# A nanobody against an archaeal KEOPS subunit

How can a binder cover an oily surface that has acids set into it? Hydrophobic side chains gain from leaving water, whereas a carboxylate pays to be buried unless it finds a partner. That was the problem posed by our target, a subunit of the archaeal KEOPS complex, at a site where a helix lay beside a strand.

Target sequence: MPEASTTIDIHYEDSKTARSIMEAISPDNLDAPEGIDVAAKVEGNTLKISISCSRDIGSLLSTVDDLLSCIQAAESAIDKIEK

Starting nanobody, 124 residues: QVQLQESGGGLVQAGGSLRLSCTVSGRLPRYSFMGWFRQAAGKGREFVAAMAWRVPLTYHTDSVKGRFTISKDSAKNTMYLQMNSLKPEDTAVYYCAHFHNLSSILDPDDIDNWGQGTQVTVSS

The two are predicted to dock like this:
Amino acid sequence: MPEASTTIDIHYEDSKTARSIMEAISPDNLDAPEGIDVAAKVEGNTLKISISCSRDIGSLLSTVDDLLSCIQAAESAIDKIEK
Amino acid sequence: QVQLQESGGGLVQAGGSLRLSCTVSGRLPRYSFMGWFRQAAGKGREFVAAMAWRVPLTYHTDSVKGRFTISKDSAKNTMYLQMNSLKPEDTAVYYCAHFHNLSSILDPDDIDNWGQGTQVTVSS
Repeated sequence: MPEASTTIDIHYEDSKTARSIMEAISPDNLDAPEGIDVAAKVEGNTLKISISCSRDIGSLLSTVDDLLSCIQAAESAIDKIEK
Repeated sequence: QVQLQESGGGLVQAGGSLRLSCTVSGRLPRYSFMGWFRQAAGKGREFVAAMAWRVPLTYHTDSVKGRFTISKDSAKNTMYLQMNSLKPEDTAVYYCAHFHNLSSILDPDDIDNWGQGTQVTVSS
């Protein structure tokens, strides 16, 4: 069974920020390639993202790259709104 | 420009341990990964381990899982590779690298920011 998975945990100052980031990246979570499952949830102040791959390690890595890029953009947008 | 300097290599007997360090000069970009690669004599550079600098995400090649651990000290701007249970086949020049996409671990030729390397020699 050639399955790989990873989890990304990002801690924020409060749960509202974590949920805002989760909502901002939701379209990218749904656009994952076939064979890649992406799930996100907020537990306390932590955004937890689970990524599992049933086929291709390259697709897993690309999905991680895409998610981190989207998270970075969402964090920047939130900083601009609060200033 | 981020500059990278490896240290900690040396000669060690099989079964021994070493810890490599990679000191980063300058600020890492927002979308930064750091990694360790190695090059045995006559071979290309192969991926060993990588981490995202901003989030707790690490990845290790199968041949080193359970033996090598990538980590960092953000206060010192330094990445580490703890190498335990060393084997002669781990003998290589170890390089640290900075890159923008985790997928670059599958194609090291896409990486253009490398340290100068540190030799690790494991004798039987």

Numbering was sequential along each chain, with no antibody scheme. Nothing here was measured: structures and binding effects alike were computational predictions. Each trial made one or two swaps in the parent, the best design up to that point.

## The face of the helix

In the first trial, the binder carrying p.Ser103Asp lost a great deal of predicted strength against the parent. Binder Ser103, in CDR3, had hydrogen-bonded to target Asp65 through both backbone and side chain. The variant had no reliable pose, but aspartate presumably replaced a hydrogen-bond donor with a charge that repelled Asp65.

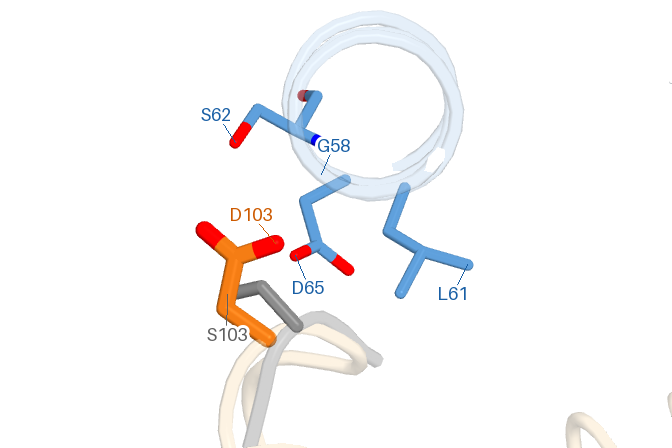
Binder p.Ser103Asp laid onto the parent's pose, with the old side chain gray, the new one orange, and target Gly58, Leu61, Ser62 and Asp65 blue. Each close-up shows one of several predicted models, with close polar atoms joined by dashes; only those that persist from model to model count as bonds in the text.

Next, p.Leu102Arg was predicted to be highly unfavorable for binding. Binder Leu102 had rested against target Leu61 and Val64 while its backbone bonded to Asp65. With arginine, the complex could not be modelled with confidence. Even beside an acid, a long, charged side chain seemed a poor fit for this oily spot.

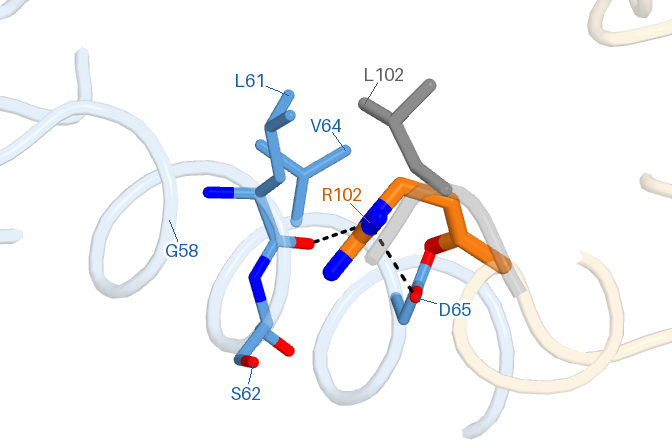
Binder p.Leu102Arg with target Leu61, Ser62, Val64 and Asp65.

In the binder's CDR1, p.Tyr31Asn sharply decreased predicted affinity. Tyrosine had lain against target Gln72, and the variant found no dependable pose. Asparagine may have been too short to keep that contact.

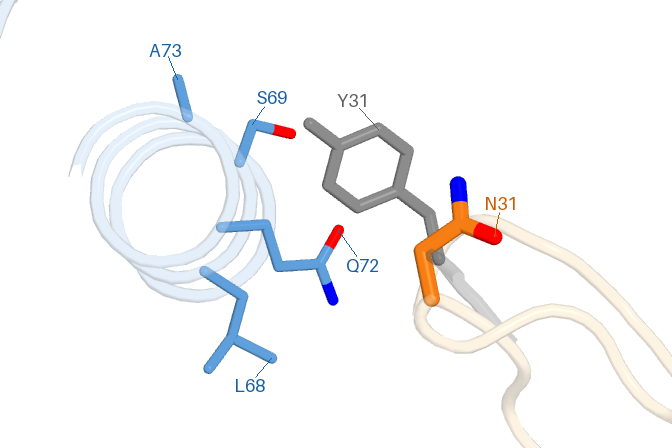
Binder p.Tyr31Asn with target Leu68, Ser69, Gln72 and Ala73.

## CDR2 and the loops around it

With p.Arg54Asn in the binder's CDR2, the complex was expected to form about as readily as before. Neither arginine nor asparagine touched the target consistently, so there was apparently little to lose in this parent. Arginine stayed.

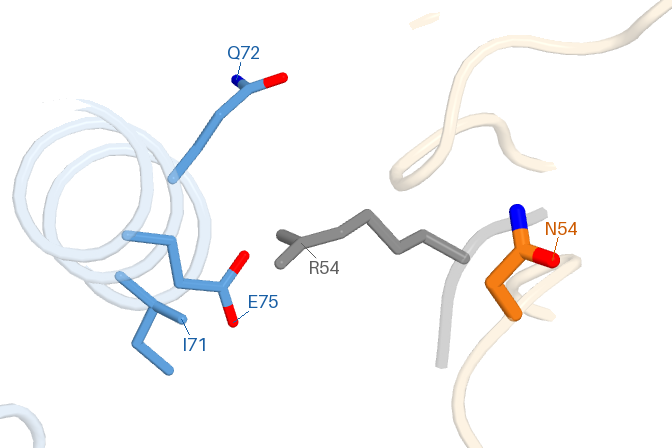
Binder p.Arg54Asn with target Ile71, Gln72 and Glu75.

The model suggested that p.Ala52Leu together with p.Leu102His left affinity far lower than before. Binder Ala52 had made no lasting target contact, while Leu102 had covered target Leu61 and Val64. No convincing pose remained. A polar ring at 102 could have spoiled the packing, or leucine at 52 could have crowded CDR2; the trial did not separate them.

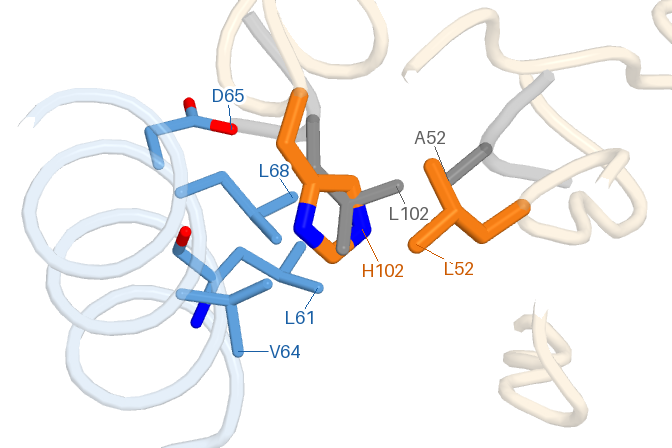
Binder p.Ala52Leu and p.Leu102His with target Leu61, Val64, Asp65 and Leu68.

When the binder took both p.Tyr31Ser and p.Asn101Asp, predicted binding went down steeply. Binder Tyr31 had met target Gln72, and Asn101 had only grazed target Asp65. The variant's placement was uncertain. Shortening residue 31 and putting an acid near Asp65 were both plausible causes.

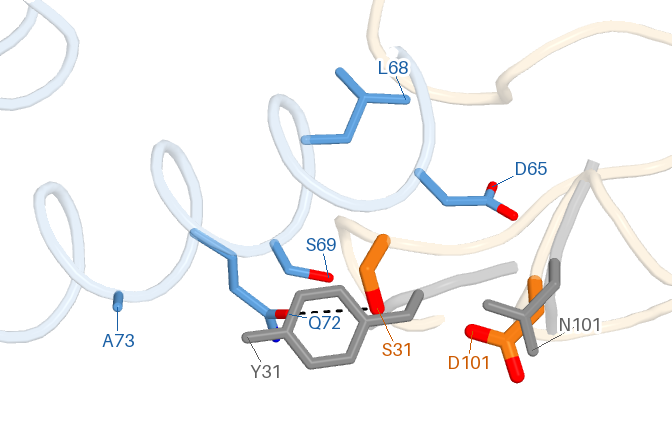
Binder p.Tyr31Ser and p.Asn101Asp with target Asp65, Leu68, Ser69 and Gln72.

## The CDR3 contact patch

The interaction made by the p.Ser103Thr variant gained predicted strength over the parent. Like serine, binder Thr103 bonded to target Asp65 through backbone and side chain, but it also packed against target Leu61 and Ser62. Its extra methyl group probably filled space while the hydroxyl went on serving the acid. This variant became the parent.

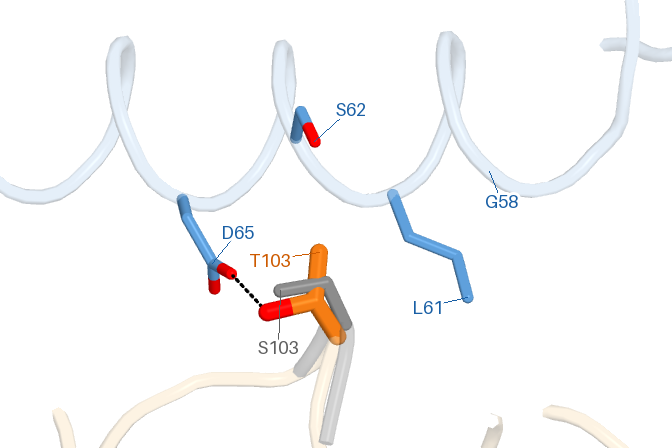
Binder p.Ser103Thr with target Gly58, Leu61, Ser62 and Asp65.

The pair p.Asn101Val and p.Leu102Val was computed to be very unfavorable for binding. Binder Asn101 had brushed target Asp65, and Leu102 had reached target Leu61 and Val64; now there was no trustworthy pose. Valine is oily but shorter than leucine, and two beta-branched residues might have reshaped the loop. Neither swap could be blamed alone.

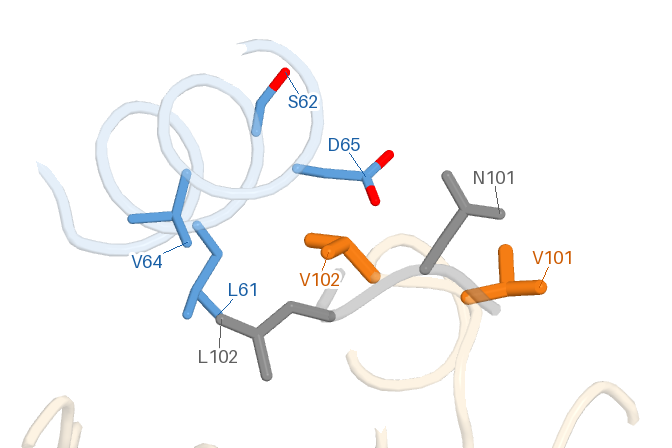
Binder p.Asn101Val and p.Leu102Val with target Leu61, Ser62, Val64 and Asp65.

## The strand edge and the helix beside it

Within the binder's CDR2, p.Pro56Gly increased predicted affinity. Proline had simply leaned on target Asp9, whereas glycine formed a backbone-to-backbone hydrogen bond with it. Proline has no amide hydrogen and constrains the chain, so its removal likely let the loop pair with the strand. Binder Tyr31 lost a contact with target Ile71, and binder Tyr59 one with target Leu61, but the swap was carried forward.

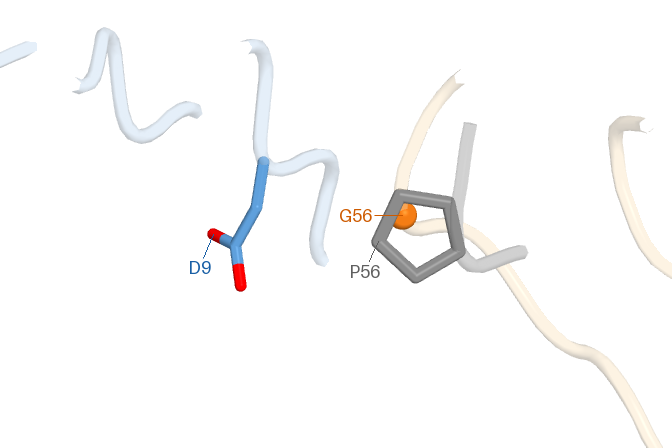
Binder p.Pro56Gly with target Asp9.

With p.Leu106Gln in CDR3, the complex was predicted to form about as readily as the parent's. Both binder side chains lay against target Leu61, suggesting that glutamine's methylene groups could stand in for leucine here. Leucine was retained.

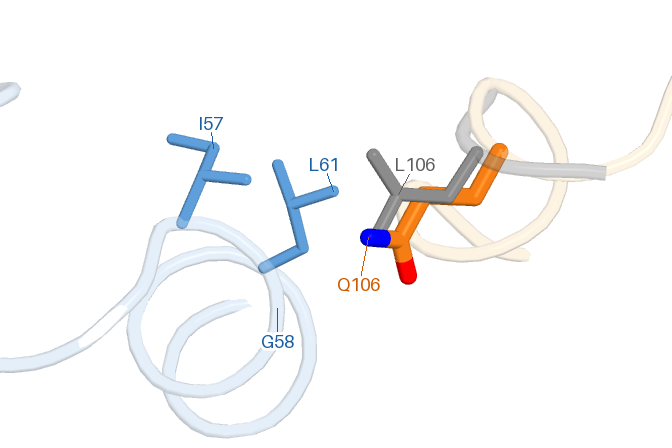
Binder p.Leu106Gln with target Ile57, Gly58 and Leu61.

The model suggested that p.Thr103Asp left affinity much lower than before. Binder Asp103 kept the packing on target Leu61 and the backbone bond to Asp65, but lost the side-chain bond and the Ser62 contact. Its carboxylate sat close to that of Asp65, and the pose shifted. This supported repulsion as the explanation for the first trial too.

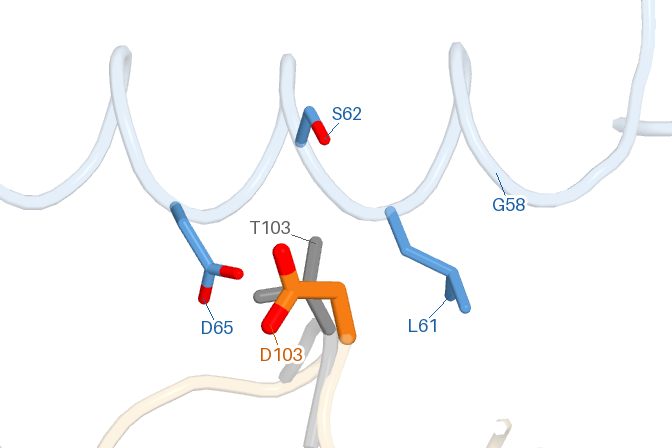
Binder p.Thr103Asp with target Gly58, Leu61, Ser62 and Asp65.

When p.Tyr59Phe was made in the binder, predicted binding more or less stayed put. Tyrosine had touched target Ile57, while phenylalanine touched target Thr6 and Leu61. The ring apparently traded one set of contacts for another, with little need for its hydroxyl. The parent kept tyrosine.

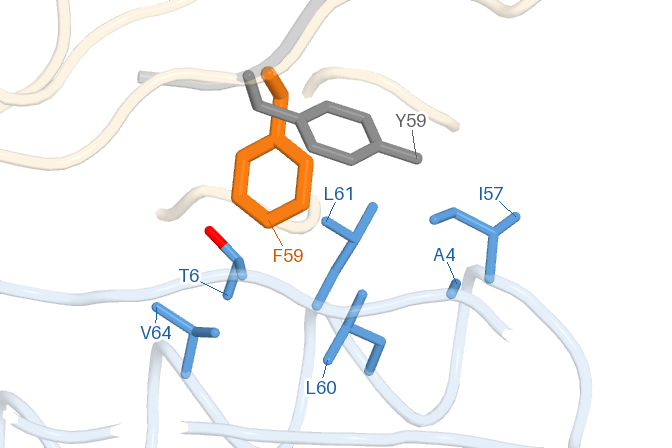
Binder p.Tyr59Phe with target Thr6, Ile57, Leu60 and Leu61.

The p.Leu57Phe variant gained predicted strength over the parent. Binder Leu57, in CDR2, had contacted only target Ile8. Phenylalanine kept that contact and added Thr6 on the strand and Val64 on the helix. The broader ring seemed to fill the groove between them more fully, and this design became the parent.

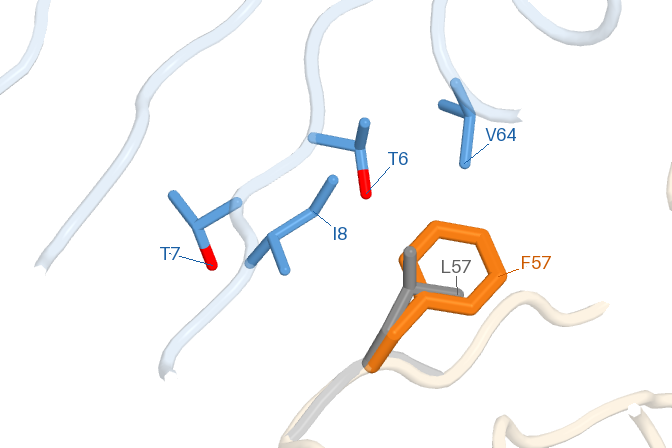
Binder p.Leu57Phe with target Thr6, Thr7, Ile8 and Val64.

## Along the helix, from Glu75 to Leu61

Together, p.Tyr31Glu and p.Asp110Gly were predicted to be favorable for binding. By this stage, binder Tyr31 had been packing against target Leu68, Gln72 and Glu75, with a hydrogen bond to Glu75. Glutamate kept only the Gln72 packing, added a hydrogen bond there, and brought a like charge near Glu75. Binder residue 110, in CDR3, had no stable target contact before or after.

Elsewhere, binder Arg54 gained a salt bridge with target Glu75, and binder Val55 gained packing on target Ile8. These may have outweighed the repulsion, and glutamate's length may have suited Gln72 better than asparagine or serine had. Neither swap could be credited alone, and both were carried forward.

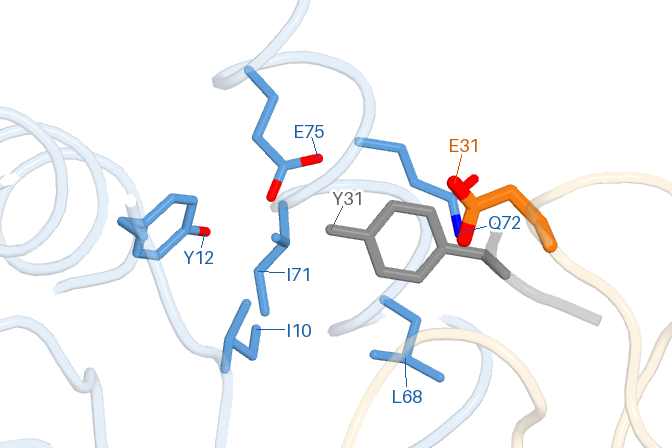
Binder p.Tyr31Glu with target Leu68, Ile71, Gln72 and Glu75.

Back in CDR3, p.Leu102Glu greatly decreased the binder's predicted affinity. Leucine had still been covering target Leu61 and Val64, with its backbone bonded to Asp65, and the variant could not be placed reliably. Since arginine had also fared badly, the common cause was probably a charge replacing close hydrophobic packing, perhaps compounded here by repulsion from Asp65.

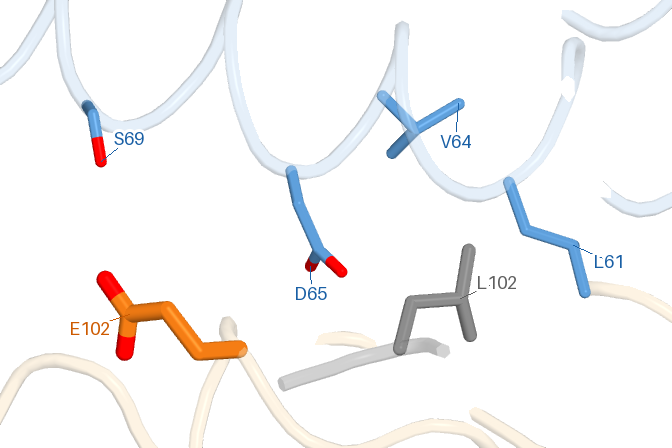
Binder p.Leu102Glu laid onto the parent's pose, with target Leu61, Val64, Asp65 and Ser69.

With p.Arg54Tyr, the complex was expected to form far less readily. Binder Arg54 had been paired with target Glu75, whereas tyrosine held no steady contact. Asparagine had been tolerated here before that salt bridge existed, so the arginine's value seemed to depend on the parent, although tyrosine's bulk might also have mattered.

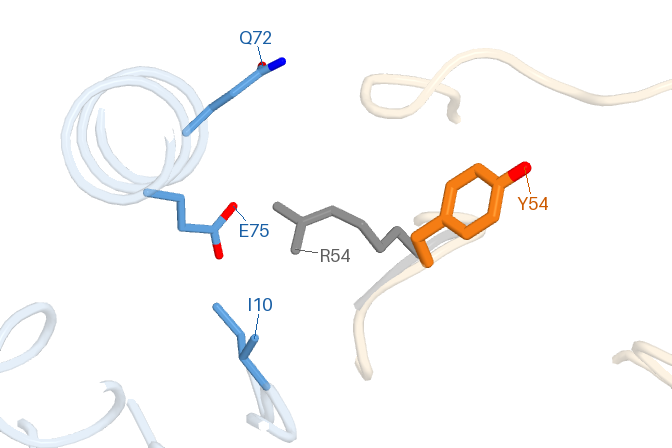
Binder p.Arg54Tyr with target Ile10, Gln72 and Glu75.

The model suggested that p.Leu106Glu left affinity far below the parent's. Binder Glu106 touched target Leu61 just as leucine had, so the contacts did not explain the loss. Because the similarly shaped glutamine had been tolerated, the likely cost was a negative charge against an oily patch on an acidic target.

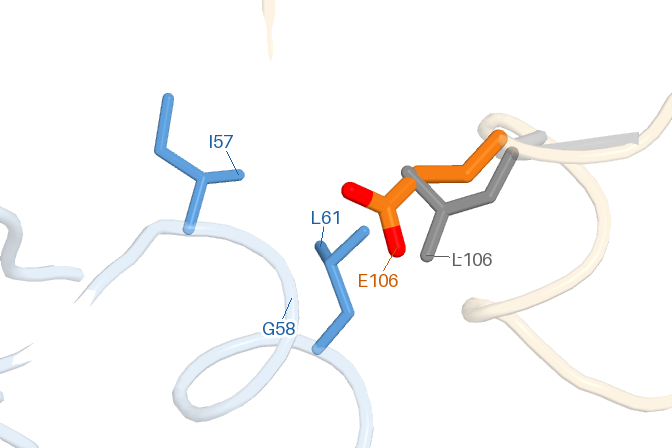
Binder p.Leu106Glu with target Ile57, Gly58 and Leu61.

## The whole interface

The best design carried p.Tyr31Glu, p.Pro56Gly, p.Leu57Phe, p.Ser103Thr and p.Asp110Gly. It was predicted to bind far better than the starting nanobody, with a confidently modelled interface.

Final sequence: QVQLQESGGGLVQAGGSLRLSCTVSGRLPRESFMGWFRQAAGKGREFVAAMAWRVGFTYHTDSVKGRFTISKDSAKNTMYLQMNSLKPEDTAVYYCAHFHNLTSILDPDGIDNWGQGTQVTVSS

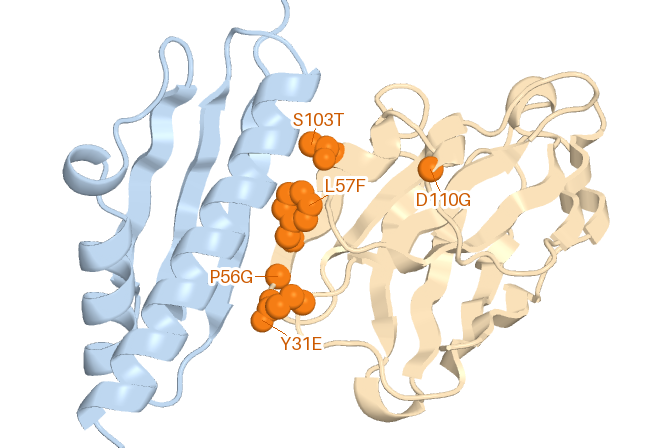
The whole final complex, with the target pale blue, the binder pale orange, and side chains that differ from the start as orange spheres.

What did this target want? At the center, the predictions favored oily cover for target Leu61 and Val64, with leucine at binder 102, supported by Ile105 and Leu106. For target Asp65, they favored backbone hydrogen bonds from binder 102 and 103 and a small hydroxyl side chain at 103, preferably threonine.

At the strand, they favored glycine at binder 56 to pair with target Asp9, and phenylalanine at 57 to span target Thr6, Ile8 and Val64. Either tyrosine or phenylalanine served at binder 59. Farther along the helix, binder Phe33 covered target Leu68, a long side chain at binder 31 reached target Gln72, and binder Arg30 and Arg54 formed salt bridges with target Glu75.

The predictions argued against either charge at binder 102, acids at 103 or 106, short side chains at 31, and giving up Arg54 once it had found its partner.